Student: The target is an acetyltransferase from Bacillota.

Target sequence: MAEIRPLKPEEIPLLEEFLYQAIFIPSGLAPLSRSILKEPDLEMYIKDFGQQPDDWALAAEVDGLLVGVVWVRIMKDYGYFDDQTPSLSISFLPDFRGQGLGQQLMTAMLDLLKAKGYPSVSLSVSKDNPAVRFYQRLGFVTVEEREDDYLMLCRL

Starting minibinder sequence: MSRFERVFREILRVLIKLQMNYRYNPFSNDPERFEEESEKLMEKMIESVLRILRENGITAEDLKRFLESYNPHLEAARALLEQVLEILEEEER

Tutor: Every structure and outcome we discuss is predicted, and none comes from a measurement.

Student: Is there any binding benefit from the binder mutations R23L, Y24P, P72I and A79L?

Tutor: None. They are a predicted liability relative to the parent sequence, meaning the best design so far. In the parent, the binder's loop residue R23 touches target A22 and makes a backbone hydrogen bond to N129, while binder Y24 rests against target F92, G102 and F134. The variant cannot be placed reliably, so damage to that loop is only a plausible explanation.

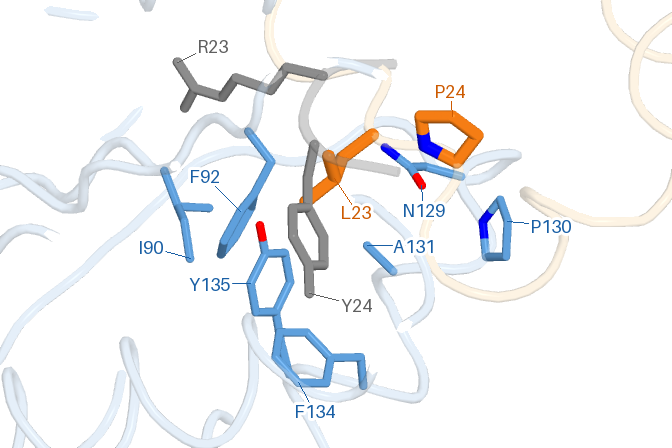
R23L and Y24P are laid onto the earlier pose, with old side chains gray, new ones orange, and target residues including F92, N129 and F134 blue. These views use one predicted model apiece and draw its polar contacts as dashes; the discussion ignores those that don't recur across predictions.

Student: If you tried Y24L with L80G, what would you anticipate for binding?

Tutor: Essentially no predicted change, so the parent stays. Leucine keeps tyrosine's contacts with target F92 and F134 and trades G102 for I90 and Y135, suggesting that this hydrophobic patch can accept a nonaromatic side chain. Binder position 80 only grazes target L29 either way.

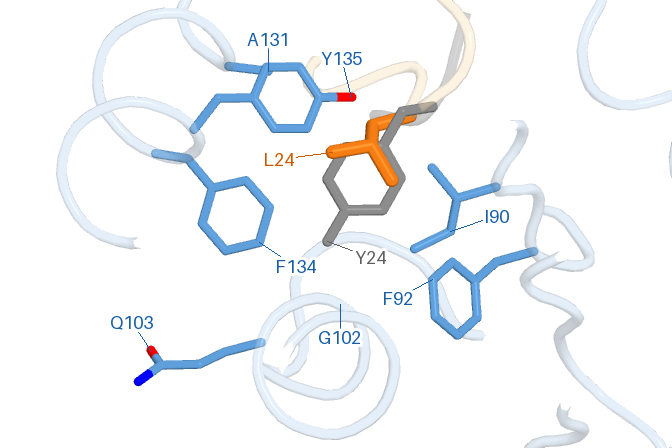
Y24L is shown with target I90, F92, F134 and Y135.

Student: Do Y24F and L41G make this a weaker binder?

Tutor: Yes, far weaker in the prediction, with no dependable pose. L41, in the binder's second helix, lies against target F24 and P26, and glycine has no side chain to fill that space. Phenylalanine also removes the hydroxyl of binder Y24, so neither mutation takes the blame alone.

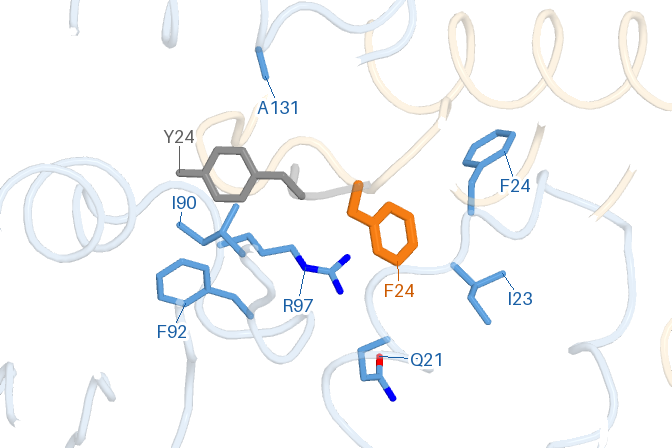
Y24F is shown with target I23, F24, I90 and F92.

Student: True or false: N21W with F34Y changes binding very little.

Tutor: False; predicted binding deteriorates. Binder N21 pairs backbones with target S126 and sits against D149, while binder F34 touches target F24 and S27. Tryptophan may be too bulky, but the variant's pose is too uncertain to tell.

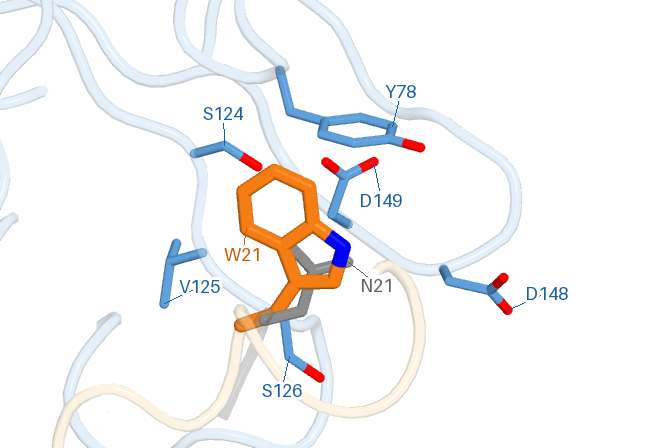
N21W is shown with target Y78, S126 and D149.

Student: Consider M20Q with R23A. Does the pair raise, lower or preserve binding?

Tutor: It lowers predicted binding. M20, in the binder's first helix, nestles against target I23 and L42. Glutamine keeps L42 and hydrogen-bonds to target Y45, but loses I23. Binder A23 still touches target A22, without the backbone bond to N129. Either loss could outweigh the new polar contact.

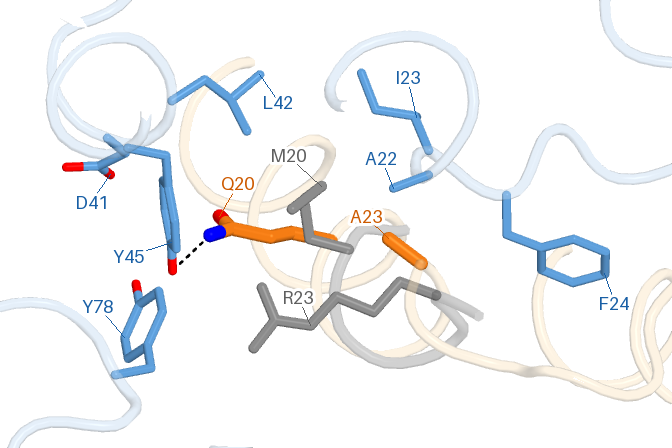
M20Q and R23A are shown with target A22, I23, L42 and Y45.

Student: How does the variant with L12M and N29Q stack up against the parent sequence?

Tutor: Roughly level in predicted binding, and it is not kept. Binder L12 contacts target I36 and E39, whereas methionine only brushes I36. Binder Q29 gains a hydrogen bond to the backbone of target P94, so loss and gain may cancel.

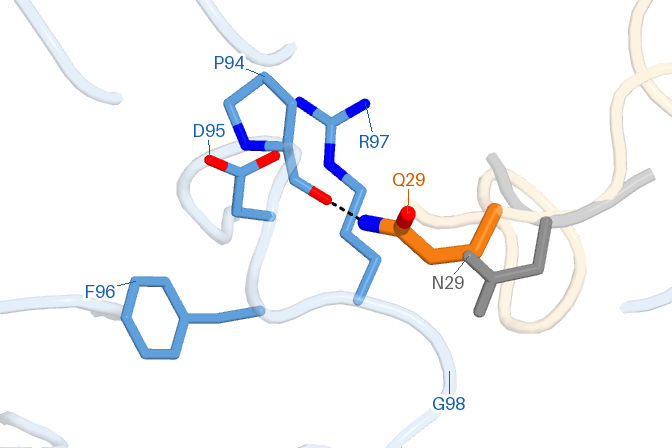
N29Q is shown with target P94 and R97.

Student: Any binding benefit from K17R and M42V?

Tutor: No predicted benefit and no harm, so the parent stands. Binder R17 keeps lysine's contact with target Y78 and adds a salt bridge to D149, perhaps offset by the nearby positive charge of target R146. Binder V42 retains the contact with target P26 and adds L29.

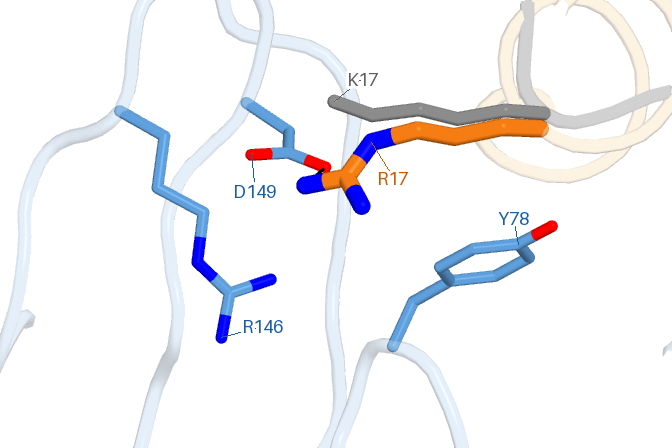
K17R is shown with target Y78, R146 and D149.

Student: What would you anticipate from F27K with E39A?

Tutor: A predicted improvement, and this becomes the parent sequence. The mutated residues' contacts do not explain it: binder position 27 gives up target P130 and puts a positive charge near target R137, while binder position 39 has no lasting contact either way. Elsewhere, binder H73 settles against target S35 and E39, which may help.

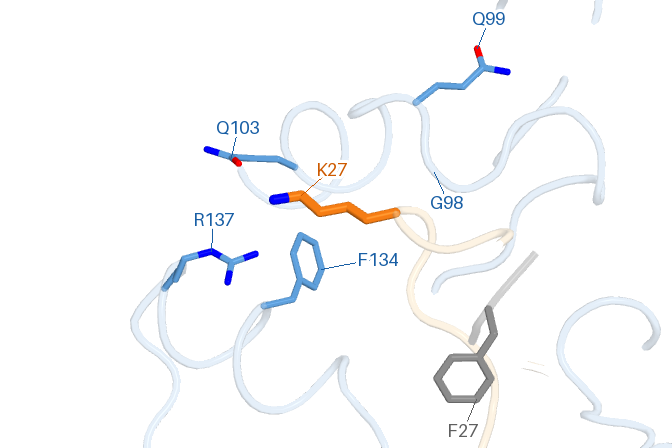
F27K is shown with target F134 and R137, with the old binder laid onto the new pose.

Student: Do N21E, Y22Q, R33V and A77N weaken binding?

Tutor: No, it is predicted to strengthen, and all four carry forward. Binder E21 preserves the backbone pairing with target S126 and adds a backbone bond to N129, despite lying near the negative D149. Binder Q22 keeps tyrosine's contact with target F24 and forms hydrogen bonds to S126 and N129. Binder V33 loses target P130, and binder N77 makes only glancing contact. The new hydrogen bonds may suit this polar patch, though no mutation is isolated.

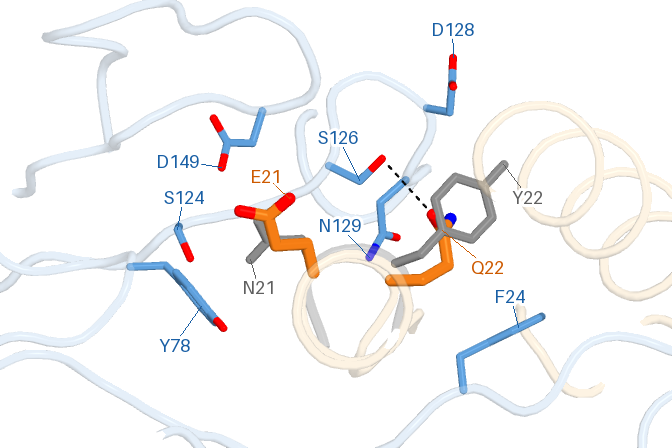
N21E and Y22Q are shown with target F24, S126, N129 and D149.

Student: True or false: compared with this parent sequence, Y24V with L41Y changes binding very little.

Tutor: False; computed binding deteriorates sharply. Binder Y24 lies against target I90, F92 and F134, whereas the shorter valine contacts only A131. Binder Y41 keeps target F24 but loses P26. Hydrogen bonds from binder E21, Q22 and R23 also disappear, suggesting that the disturbance spreads.

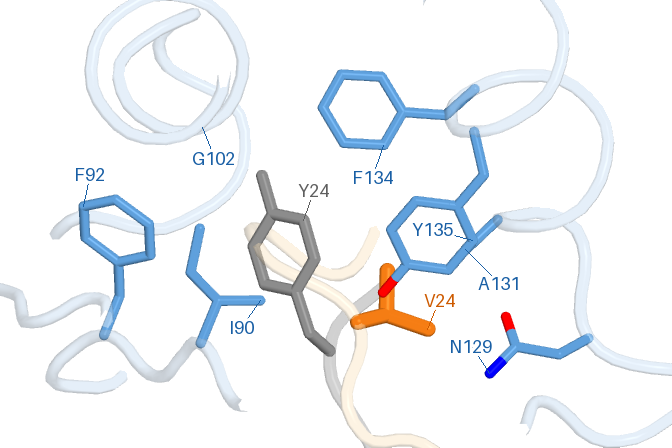
Y24V is shown with target I90, F92, A131 and F134.

Student: Consider I16W, M20T, E21Q and E35A. Do they raise, lower or preserve binding?

Tutor: They lower predicted binding greatly. Binder W16 loses isoleucine's contact with target L42, and the small, polar T20 scarcely reaches the hydrophobic surface that methionine covers. Binder Q21 lacks the backbone pairing with target S126, and binder A35 loses the hydrogen bond to target S27. Any of these could contribute.

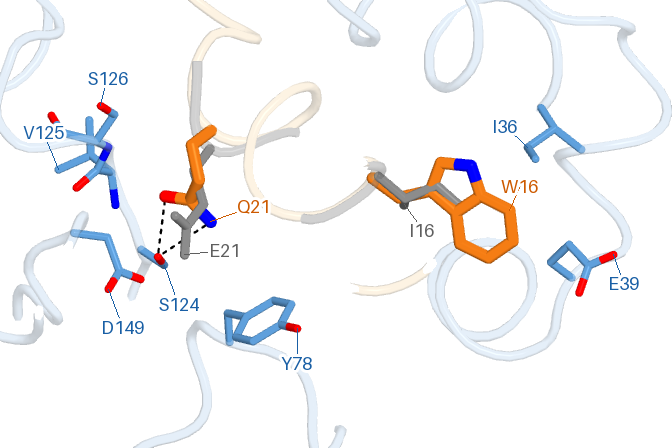
E21Q and I16W are shown with target I36, E39, S124, S126 and D149.

Student: How does the variant with K17M and E37V compare with the parent sequence?

Tutor: Behind it in predicted binding. Binder M17 touches target Y78 and D41, but an uncharged side chain cannot keep lysine's salt bridge to D149. Binder V37 holds target F24 and loses P130. The missing charge pair is one plausible cause.

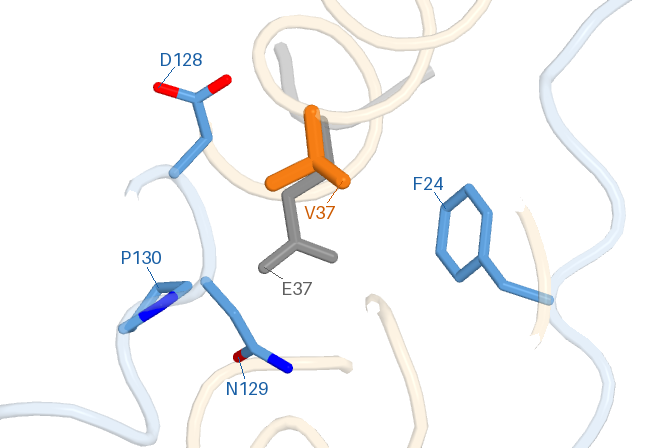
E37V is shown with target F24 and P130.

Student: Any binding benefit from I16M, K17F, Y24I and P26E?

Tutor: None. They are a large predicted liability. Binder M16 keeps the same partners, but F17 forfeits the salt bridge to target D149. Binder I24 loses target F92 and F134 while gaining Y135, and binder E26 loses target A131. Poorer loop packing may compound the loss of charge.

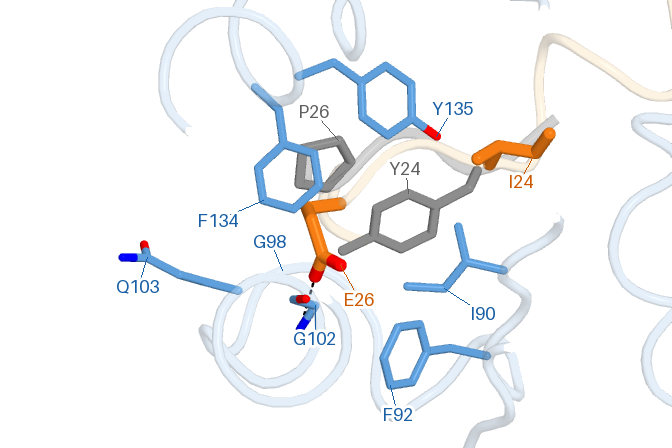
Y24I and P26E are shown with target I90, F92, G98, F134 and Y135.

Student: If you tried Q19F with A76M, what would you expect?

Tutor: A decline in predicted binding. Binder Q19 hydrogen-bonds to the backbone of target F24 through both its side chain and its own backbone. Phenylalanine touches target I23 and L32 but makes neither bond, which may be the cost. Binder position 76 also shifts from target L32 to I36.

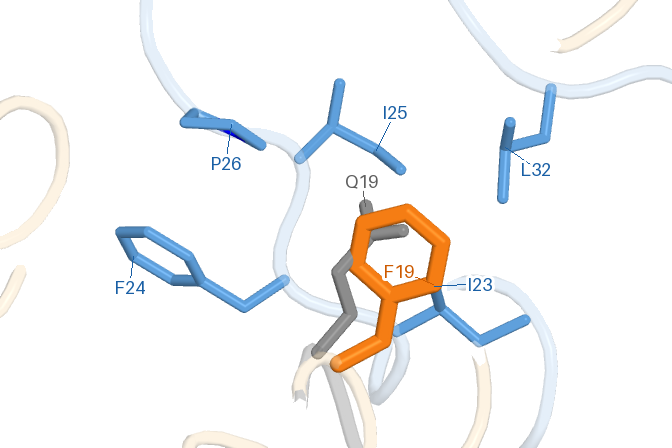
Q19F is shown with target I23, F24 and L32.

Student: Do N25E and A76G make this a weaker binder?

Tutor: No, a stronger one by prediction, and it becomes the parent sequence. Binder A76 leans on target L32, whereas glycine forms a backbone-to-backbone hydrogen bond with target A30, perhaps because the loops can approach more closely. Binder E25 loses asparagine's contact with target P130 and only skims the surface around F92, though it may still contribute.

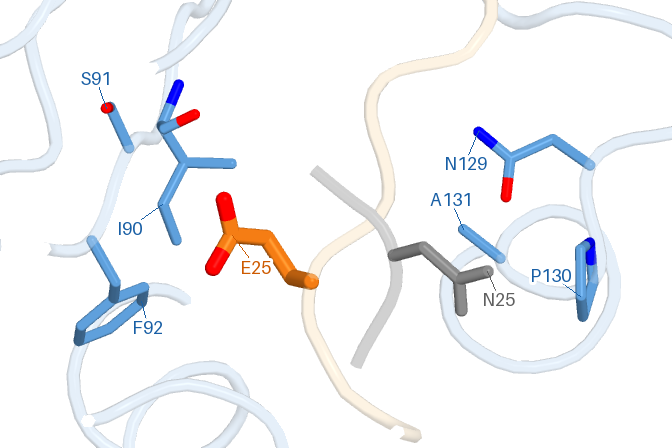
N25E is shown with target I90, F92 and P130.

Student: True or false: R23Q with G76A changes binding very little.

Tutor: False; modelled binding falls steeply. Binder A76 returns to target L32 and loses the bond to A30. Binder Q23 exchanges the backbone bond to target N129 for bonds to I90, F92 and R97, while binder Q19 and M20 stop resting on target I23. The new bonds seem to come at the expense of the surrounding fit.

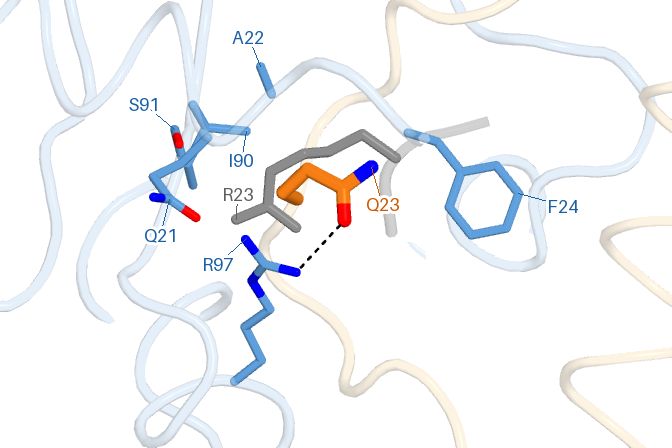
R23Q is shown with target A22, I90 and R97, with the old binder laid onto the new pose.

Student: Consider E21F with F34Y. Is binding raised, lowered or preserved?

Tutor: Preserved, in the prediction, and the parent stays. Binder F21 avoids the like charge of target D149 and reaches Y78, but loses the backbone pairing with S126. Binder Y34 adds hydrogen bonds to the backbone of target I25 and S27, so the effects may balance. This hints that tryptophan is the trouble in the earlier N21W and F34Y variant, although the parents differ.

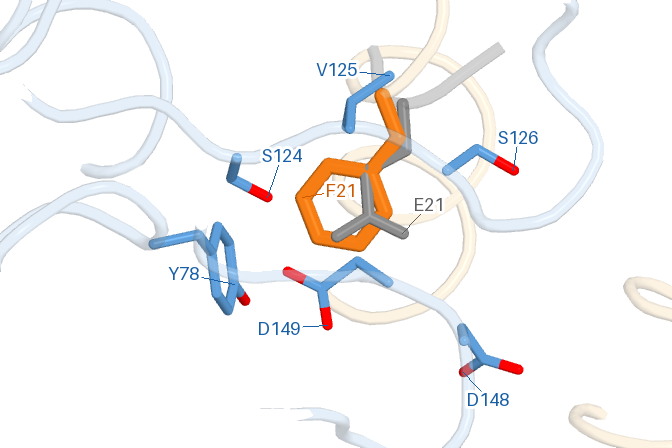
E21F is shown with target Y78, S124, S126 and D149.

Student: How does the variant with Y24T and G76L stack up against the parent sequence?

Tutor: Behind it in predicted binding. In this parent, binder Y24 only grazes target A131, and threonine gains contact with I90 and F134. Binder L76, however, loses the bond to target A30 and finds no steady partner, which may outweigh that gain.

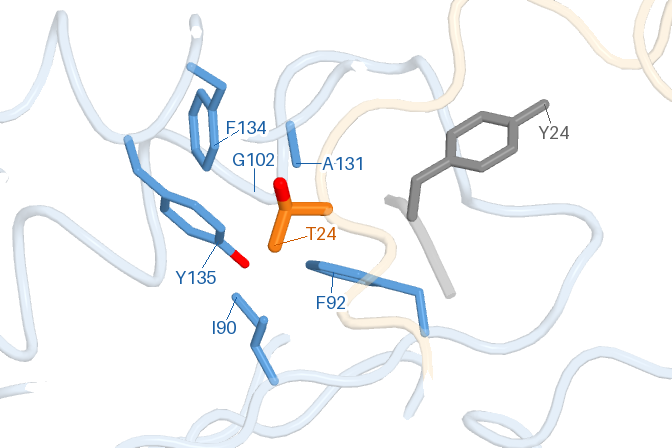
Y24T is shown with target I90, A131 and F134, with the old binder laid onto the new pose.

Student: Which design is best overall?

Tutor: The one carrying N21E, Y22Q, N25E, F27K, R33V, E39A, A76G and A77N. It is predicted to bind far better than the start, with a confidently modelled interface.

Final sequence: MSRFERVFREILRVLIKLQMEQRYEPKSNDPEVFEEESAKLMEKMIESVLRILRENGITAEDLKRFLESYNPHLEGNRALLEQVLEILEEEER

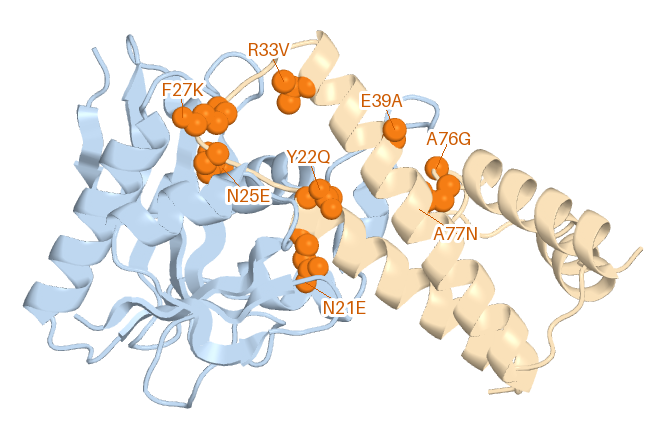
The final complex shows the target in pale blue and the binder in pale orange, with side chains that differ from the start as orange spheres.

Student: What does this target want from a binder?

Tutor: The predictions favor a first helix with hydrophobic I16 and M20 against target I36, L42 and I23, and positive side chains at binder positions 13 and 17 facing target D41 and D149. They favor hydrogen bonds from binder Q19 to the backbone of target F24, from binder E21 and Q22 to target S126, and from the backbone of binder R23 to target N129. On the second helix, nonpolar F34, L41 and M42 cover target F24 and P26. Glycine at binder position 76 appears to let the backbone meet target A30.

They disfavor variants that make binder position 20 polar, remove the charge at 17, replace Q19, R23 or L41, or enlarge G76. At binder position 24, leucine is the only replacement found in a variant that holds level. Because every variant combines mutations, these preferences for single positions remain inferences.